# Mutating a minibinder against CheW

CheW is a bacterial chemotaxis protein that couples chemoreceptors to the kinase CheA. The site considered here is built mostly from strands, with neighboring loop and helix residues.

Target sequence: MNASIHQGNEHAPDGSLGGKYLTFKLGDEEYGVQILKVREIIGLMDITKVPQMPSYVKGVINLRGKVIPVIDLRTKFSLPQVEYTDQTCIIVIDVGGMVGTIVDSVQEVADISGEEIEPPPPMSSEVNSEIILGLAKSKENVKILLDIDKVLDVHQLQNVLDSAETQAEPQA

Starting binder, 67 residues: MEEIIREAKEYVKENGYITAEDAKELLRKHGLDDKAEEFFEYIKDFGPDRLNFREFKIHFEVFMANQ

In silico complex, binder last:
């Protein structure tokens, strides 16, 4: 499943990129992650900071006995930081390990047809098109569909996961 | 799947909200007894006790995608 999605970017007939996406907001922009990558959505909880981690790693949480690193997508995408609100939540994503991602708010589970998905525009800047599956355009807005496996470097995350398990003992 | 969503929509329309306990009983009613307690705990990790229909639908769809 995963490999065919990456291969079908410009040639995504029959909905190879189409399907269900969990959409969420970071600022004014709406993003989507394929629902099969999402394990659950939890409310913001106490995050135990872990020293000497990459800037986008906010720390770890204890989710029903599992120590899960939590990253800040705003930092990862070089977006302005904002104060957390009561709409802030953590999307738990499986990328070869469980990773929590802080988002401003979740929006919906959207059925997005392959016909709605355009390839990311060719860019002359440093915009990393490798992390974007495509743009889903509708009458209301544009959704930025993320290749979450590429957004979250699996090898780097394994090292973070190993370090987090040895350094953090969050309260249950 | 679609039946549970439809019934939850009517439940919220009539009652104003749906709780994690209500959601558990809804799954049991539709023969998902083996998943009902897990879904209850799943919703409880989100925080609010009372969900509107949109919130229920998101959590249920994500939950069922993992079953």

On CheW, nonpolar Ile35, Val38, Ile41, Ile42 and Val109 lie among charged Lys20, Arg39, Glu40 and Arg64. The binder faces them with helices 3 and 4. All structures and binding outcomes here are computational predictions, not laboratory measurements. Each candidate is made from and compared with the baseline, the best design so far.

## Candidate 1: F46V/A65P

With F46V in helix 3 and A65P in helix 4, predicted binding moves sharply downward. Binder Val46 keeps the backbone hydrogen bond with target Gly43 but loses phenylalanine's packing against Ile41 and Ile42. Binder Pro65 meets target Leu36 instead of Ile35, and neighboring binder Asn66 loses contacts. Lost packing and helix distortion by proline are both plausible causes. The starting design remains the baseline.

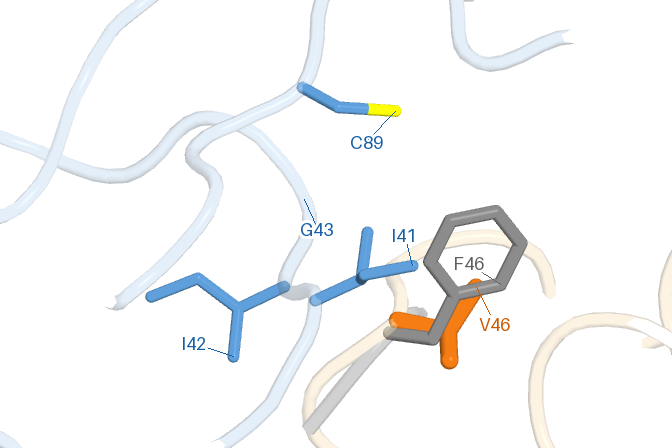
F46V beside target Ile41, Ile42 and Gly43, with the old side chain gray, the new one orange and target residues blue. Dashes in these pictures mark polar contacts in a single prediction; only those that persist from model to model count as bonds in the text.

## Candidate 2: D22E/F46Y

D22E/F46Y leaves the design a stronger predicted binder. Binder position 22, in helix 2, has no persistent target contact with either side chain. Binder Tyr46 retains phenylalanine's contacts, while Glu61 loses its salt bridge to target Lys20. These contacts do not explain the gain, and neither mutation can be credited alone. Both enter the baseline.

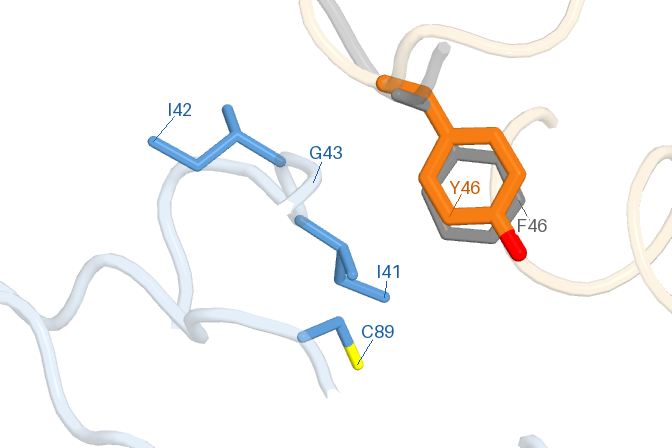
F46Y beside target Ile41, Ile42 and Gly43.

## Candidate 3: A65H

The model says A65H weakens the interface. Near the end of helix 4, binder Ala65 rests against target Ile35, whereas histidine also reaches Leu36. Touching more residues need not help: a bulky, polar ring may suit this nonpolar patch less well than a methyl group. Alanine stays.

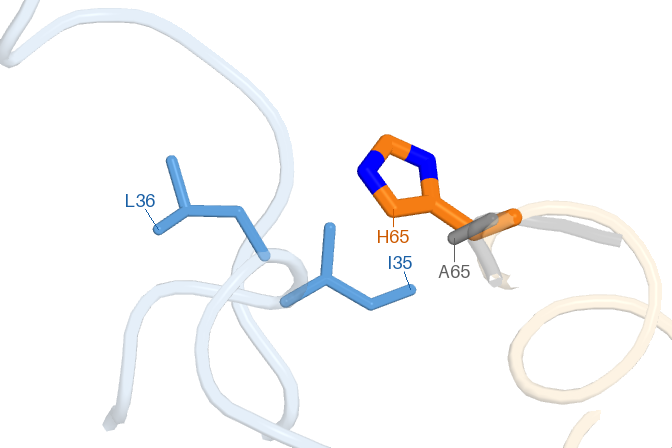
A65H beside target Ile35 and Leu36.

## Candidate 4: K57L/V62S

The K57L/V62S variant's engagement with CheW is predicted to fade sharply. In helix 4, binder position 57 gives up a glancing contact with target Val109. Binder Val62 nestles against target Ile35 and Val38, which the smaller, polar serine only grazes, and binder His59 and Asn66 also lose contacts. Lost nonpolar packing at position 62 seems the likelier cause, though it is not isolated. Neither mutation is kept.

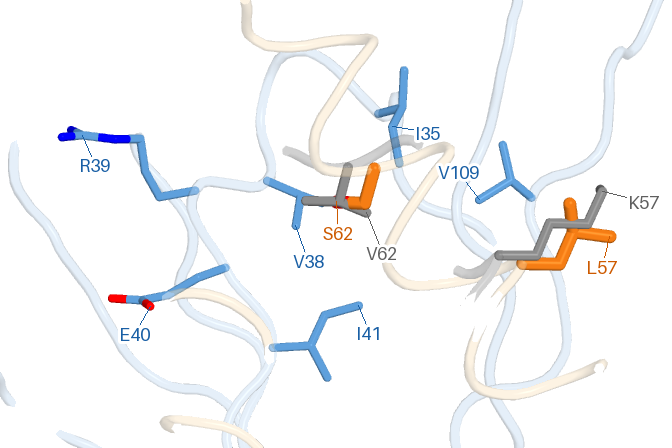
V62S and K57L with target Ile35, Val38, Ile41 and Val109.

## Candidate 5: R54Y/E61D

For R54Y/E61D, both in helix 4, the direction of predicted binding is downward. Binder Arg54 hydrogen-bonds to the backbone of target Val106, whereas tyrosine finds no lasting partner. Binder Asp61, though shorter than glutamate, still lies against target Val109. The lost hydrogen bond may be responsible, but the shorter acid could contribute. The baseline stands.

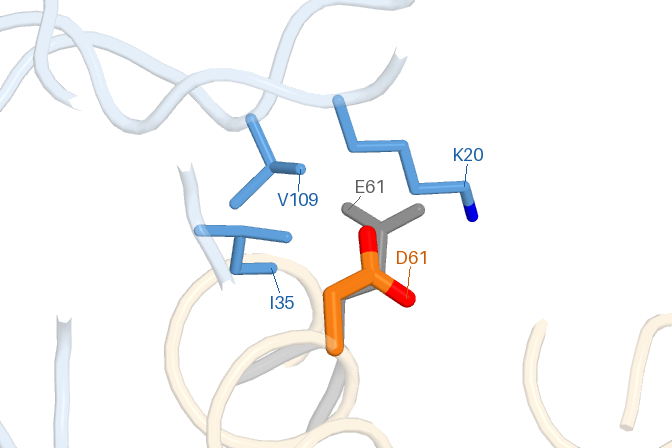
E61D beside target Lys20, Ile35 and Val109.

## Candidate 6: A65W

A65W makes the design a much weaker predicted binder. Tryptophan spans target Ile35 and Leu36, while binder Val62, about a helical turn away, loses its contact with Ile35. The large ring may prop the end of helix 4 away from a surface that alanine lets it approach closely. The mutation is dropped.

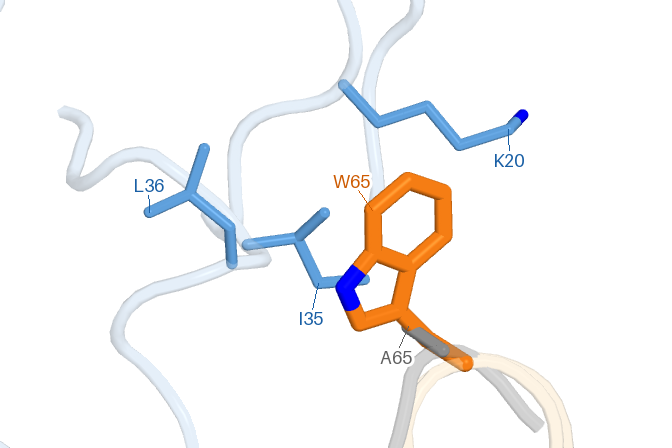
A65W beside target Lys20, Ile35 and Leu36.

## Candidate 7: Y42R

According to the model, Y42R strengthens the interface. In helix 3, binder Tyr42 leans against target Glu40. Arginine preserves that contact and adds a salt bridge to the same glutamate. It also comes near positively charged target Arg64, but the attraction apparently outweighs the repulsion. Y42R joins D22E/F46Y in the baseline.

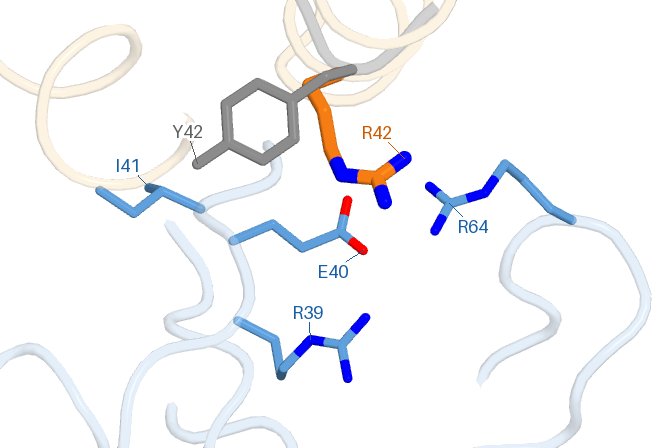
Y42R beside target Arg39, Glu40 and Arg64.

## Candidate 8: D45N/Y46M

The D45N/Y46M variant's modelled engagement falls steeply. In helix 3, neutral binder Asn45 keeps the backbone hydrogen bond with target Gly43 but loses aspartate's salt bridge to Arg64 and contact with Ile42. Binder Met46 only brushes target Ile41, Ile42 and Gly43, losing tyrosine's packing and backbone bond. A flexible chain may substitute poorly for a flat ring, although either mutation could contribute. Both are discarded.

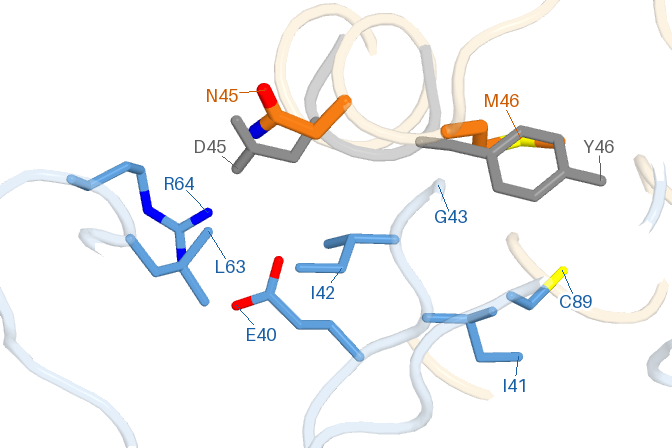
D45N and Y46M with target Ile41, Ile42, Gly43 and Arg64.

## Candidate 9: D45E

With D45E, predicted binding shows little movement either way. Binder Glu45 reproduces aspartate's contacts with target Ile42, Gly43 and Arg64, and still sits near the like charge of Glu40. There appears to be room for an extra methylene group, but no benefit from it. The baseline keeps aspartate.

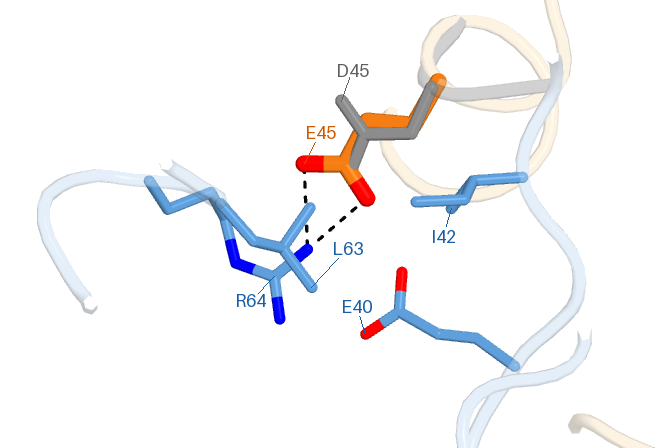
D45E beside target Glu40, Ile42 and Arg64.

## Candidate 10: E61M/N66D

E61M/N66D leaves an about equally good predicted binder. Binder Met61 keeps the contact with target Val109 and adds Lys20. Binder Asp66 exchanges asparagine's hydrogen bonds to target Val38 and Arg39 for a salt bridge with Arg39. Meanwhile, binder Arg42 loses its salt bridge to target Glu40 and bonds to the Arg39 backbone. Gains and losses may cancel, and neither mutation is adopted.

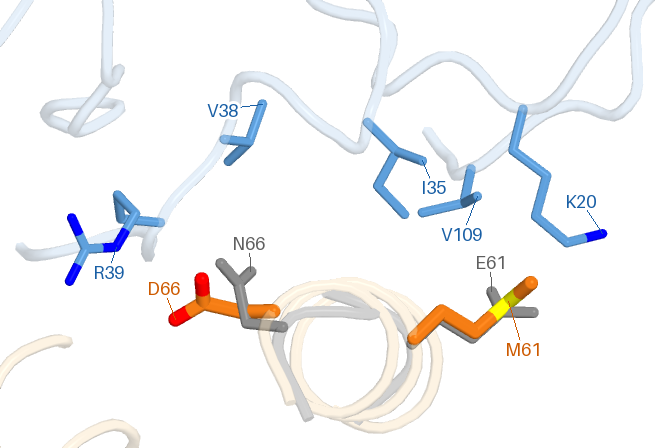
E61M and N66D with target Lys20, Val38, Arg39 and Val109.

## Candidate 11: R54K/A65H

The model says R54K/A65H leaves the interface about as strong as before. Binder Lys54 rests against target Gln107 in place of arginine's hydrogen bonds to the Val106 and Gln107 backbone. Binder His65 again reaches target Ile35 and Leu36, while binder Val62 loses Ile35. Lysine might offset the earlier cost of histidine, but the baseline has since changed, and the contacts offer no clear explanation. Neither is carried forward.

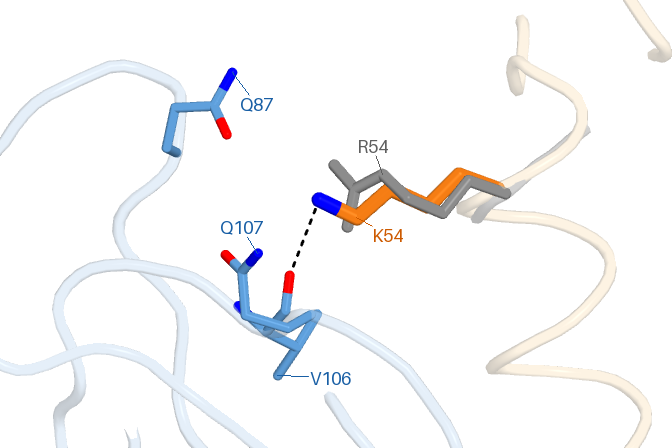
R54K beside target Gln87, Val106 and Gln107.

## Candidate 12: Y46L

The Y46L variant's engagement is expected to fade. Leucine only skims target Ile41 and Ile42, and the backbone bond with Gly43 disappears. Neighboring binder Asp45 loses its own bonds to target Gly43 and Arg64, though binder Arg42 gains one to the target's Arg39 backbone. Hydrophobicity alone seems insufficient: the ring's shape may help seat this stretch of helix 3. Tyrosine stays.

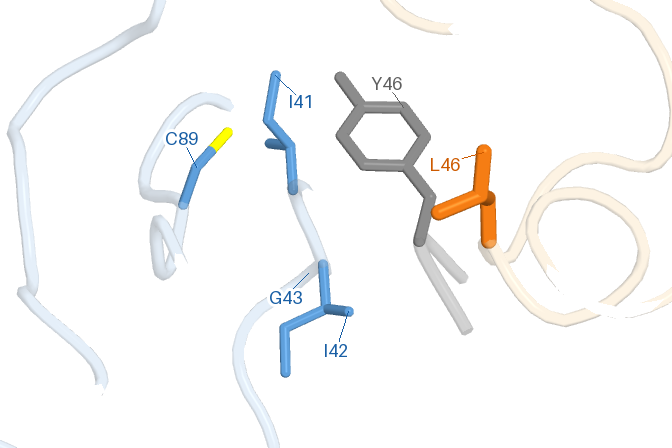
Y46L beside target Ile41, Ile42 and Gly43.

## Candidate 13: D45Y

For D45Y, predicted binding is essentially level. Binder Tyr45 gives up the salt bridge to target Arg64 but lies against Ile42, Leu63 and Arg64, keeping the Gly43 backbone bond. Binder Arg42 gains a hydrogen bond to the target's Arg39 backbone. These contacts, with relief from repulsion by target Glu40, may compensate for the lost charge pair. The baseline is unchanged.

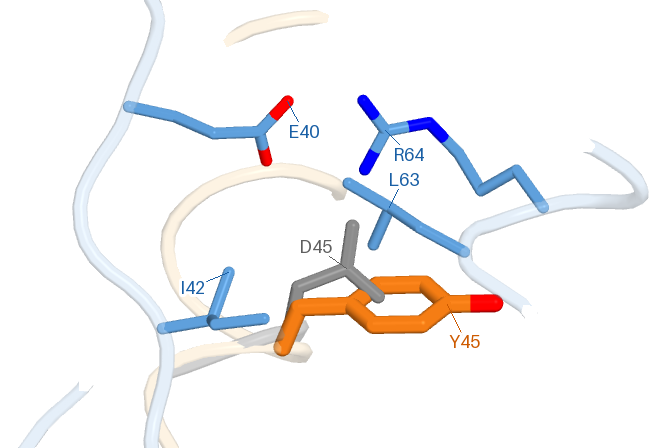
D45Y beside target Glu40, Ile42, Leu63 and Arg64.

## Candidate 14: H59L

H59L yields a stronger predicted binder. At this helix 4 position, histidine and leucine both contact target Ile41, so no new partner explains the gain. A reasonable inference is that leucine better matches the nonpolar isoleucine and avoids the cost of shielding histidine's polar nitrogens from water. H59L enters the baseline.

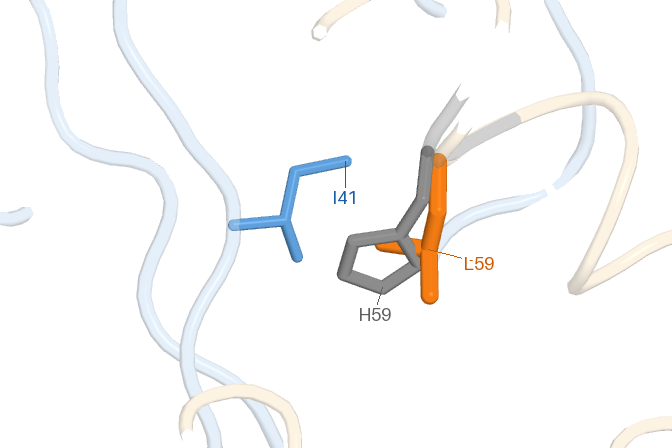
H59L beside target Ile41.

## Candidate 15: R54Y

In the model, R54Y greatly weakens the interface. The binder adopts a different pose: its Tyr54 contacts target Ile35 and Val38 and hydrogen-bonds to their backbone, replacing arginine's bonds to Val106 and Gln107. The new contacts therefore belong to another arrangement and do not add to the old one. Arginine may help position helix 4, and it is retained.

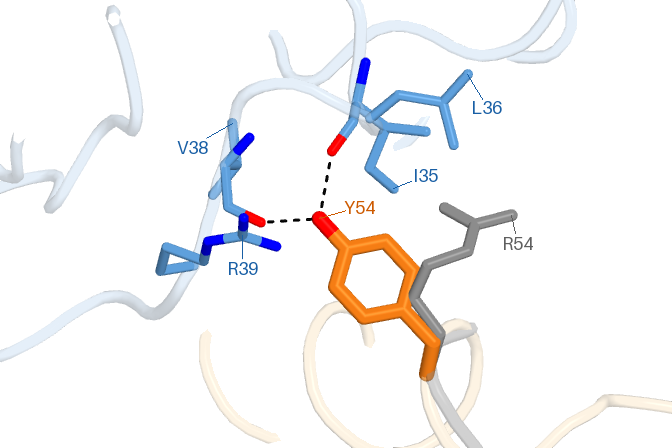
R54Y with target Ile35, Leu36, Val38 and Arg39, the old binder laid onto the new pose.

## Candidate 16: Y46E

The Y46E variant's computed engagement drops sharply. Binder Glu46 touches target Ile42 and forms a salt bridge with Arg64, but lies near negatively charged Glu40 and loses tyrosine's contacts with Ile41 and Gly43. Binder Asp45 also loses its bonds to target Gly43 and Arg64. The new charge pair seems a poor trade for a seated ring and backbone pairing. The baseline holds.

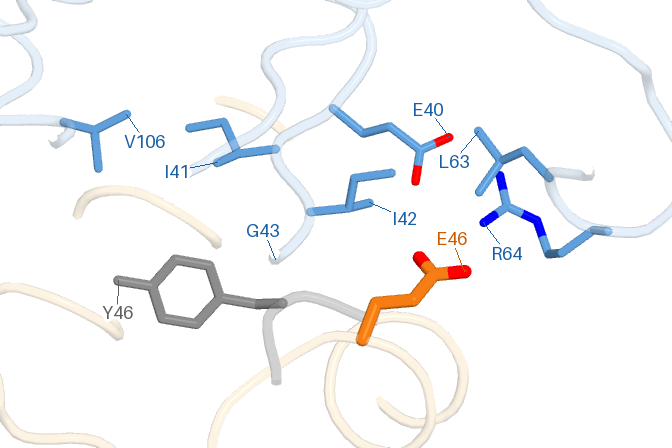
Y46E beside target Glu40, Ile41, Ile42, Gly43 and Arg64.

## Candidate 17: Y46F

With Y46F, predicted binding stays about the same. Restored binder Phe46 keeps tyrosine's contact with target Ile41 and backbone bond with Gly43, suggesting that the ring matters and the hydroxyl is dispensable. This also cautions against attributing the earlier D22E/F46Y gain to tyrosine alone. The baseline keeps tyrosine.

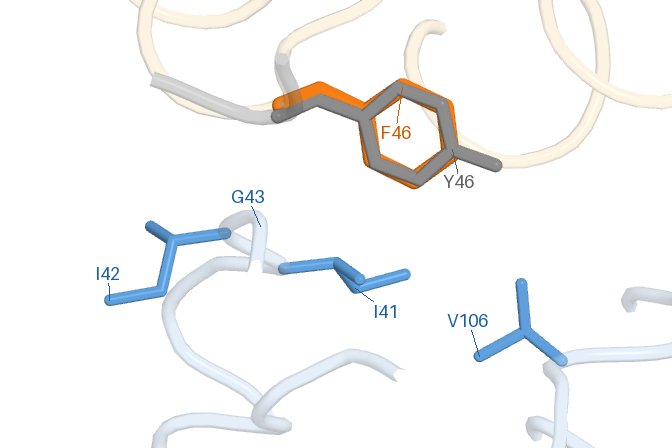
Y46F beside target Ile41, Ile42 and Gly43.

## Candidate 18: V62T

V62T leaves the design a weaker predicted binder. Binder Thr62 keeps valine's contact with target Val38 and even adds Ile35. Threonine has nearly valine's shape but swaps a methyl for a hydroxyl, so the likely cost is placing a polar group against a nonpolar surface. That reading also fits the earlier candidate containing V62S. Valine stays.

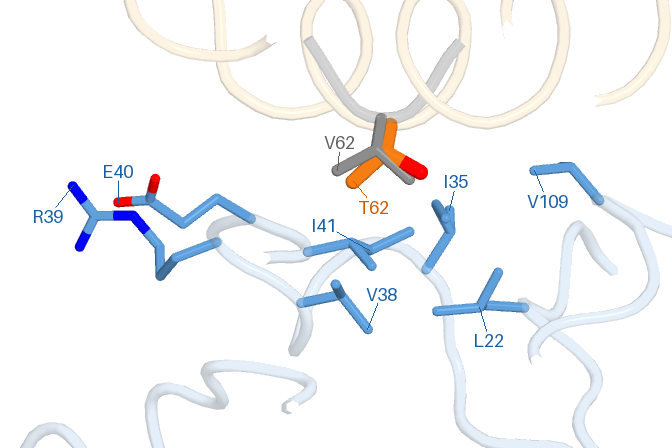
V62T beside target Leu22, Ile35 and Val38.

## The final design: D22E/Y42R/F46Y/H59L

The best design is candidate 14. It is predicted to bind far better than the starting design, and its interface is modelled with confidence.

Final sequence: MEEIIREAKEYVKENGYITAEEAKELLRKHGLDDKAEEFFERIKDYGPDRLNFREFKILFEVFMANQ

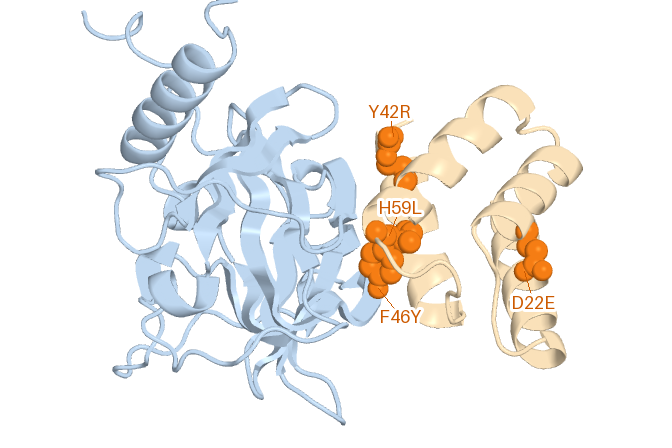
The final complex, with CheW pale blue, the binder pale orange and side chains that differ from the start as orange spheres.

## What CheW wants from a binder

On binder helix 3, the predictions favor arginine at position 42, opposite target Glu40, and tyrosine or phenylalanine at 46, against target Ile41. They also favor keeping the backbone hydrogen bonds from binder positions 45 and 46 to target Gly43. The side chain at 45 is more forgiving, with aspartate, glutamate and tyrosine faring similarly.

On binder helix 4, they favor nonpolar residues: Leu59 against target Ile41, Val62 against target Val38, and small Ala65 against target Ile35. Flanking these, binder Arg54 bonds to the target backbone at Val106 and Gln107, and binder Asn66 does so at Val38 and Arg39. Lysine at 54, methionine at 61 and aspartate at 66 appear tolerated, though each is tested only alongside another mutation.

The predictions argue against nonaromatic replacements at binder position 46, tyrosine at 54, polar side chains at 62, and tryptophan or probably proline at 65, where histidine offers no gain either. Across this site, they favor matching shape and polarity while preserving backbone hydrogen bonds over simply reaching more target residues.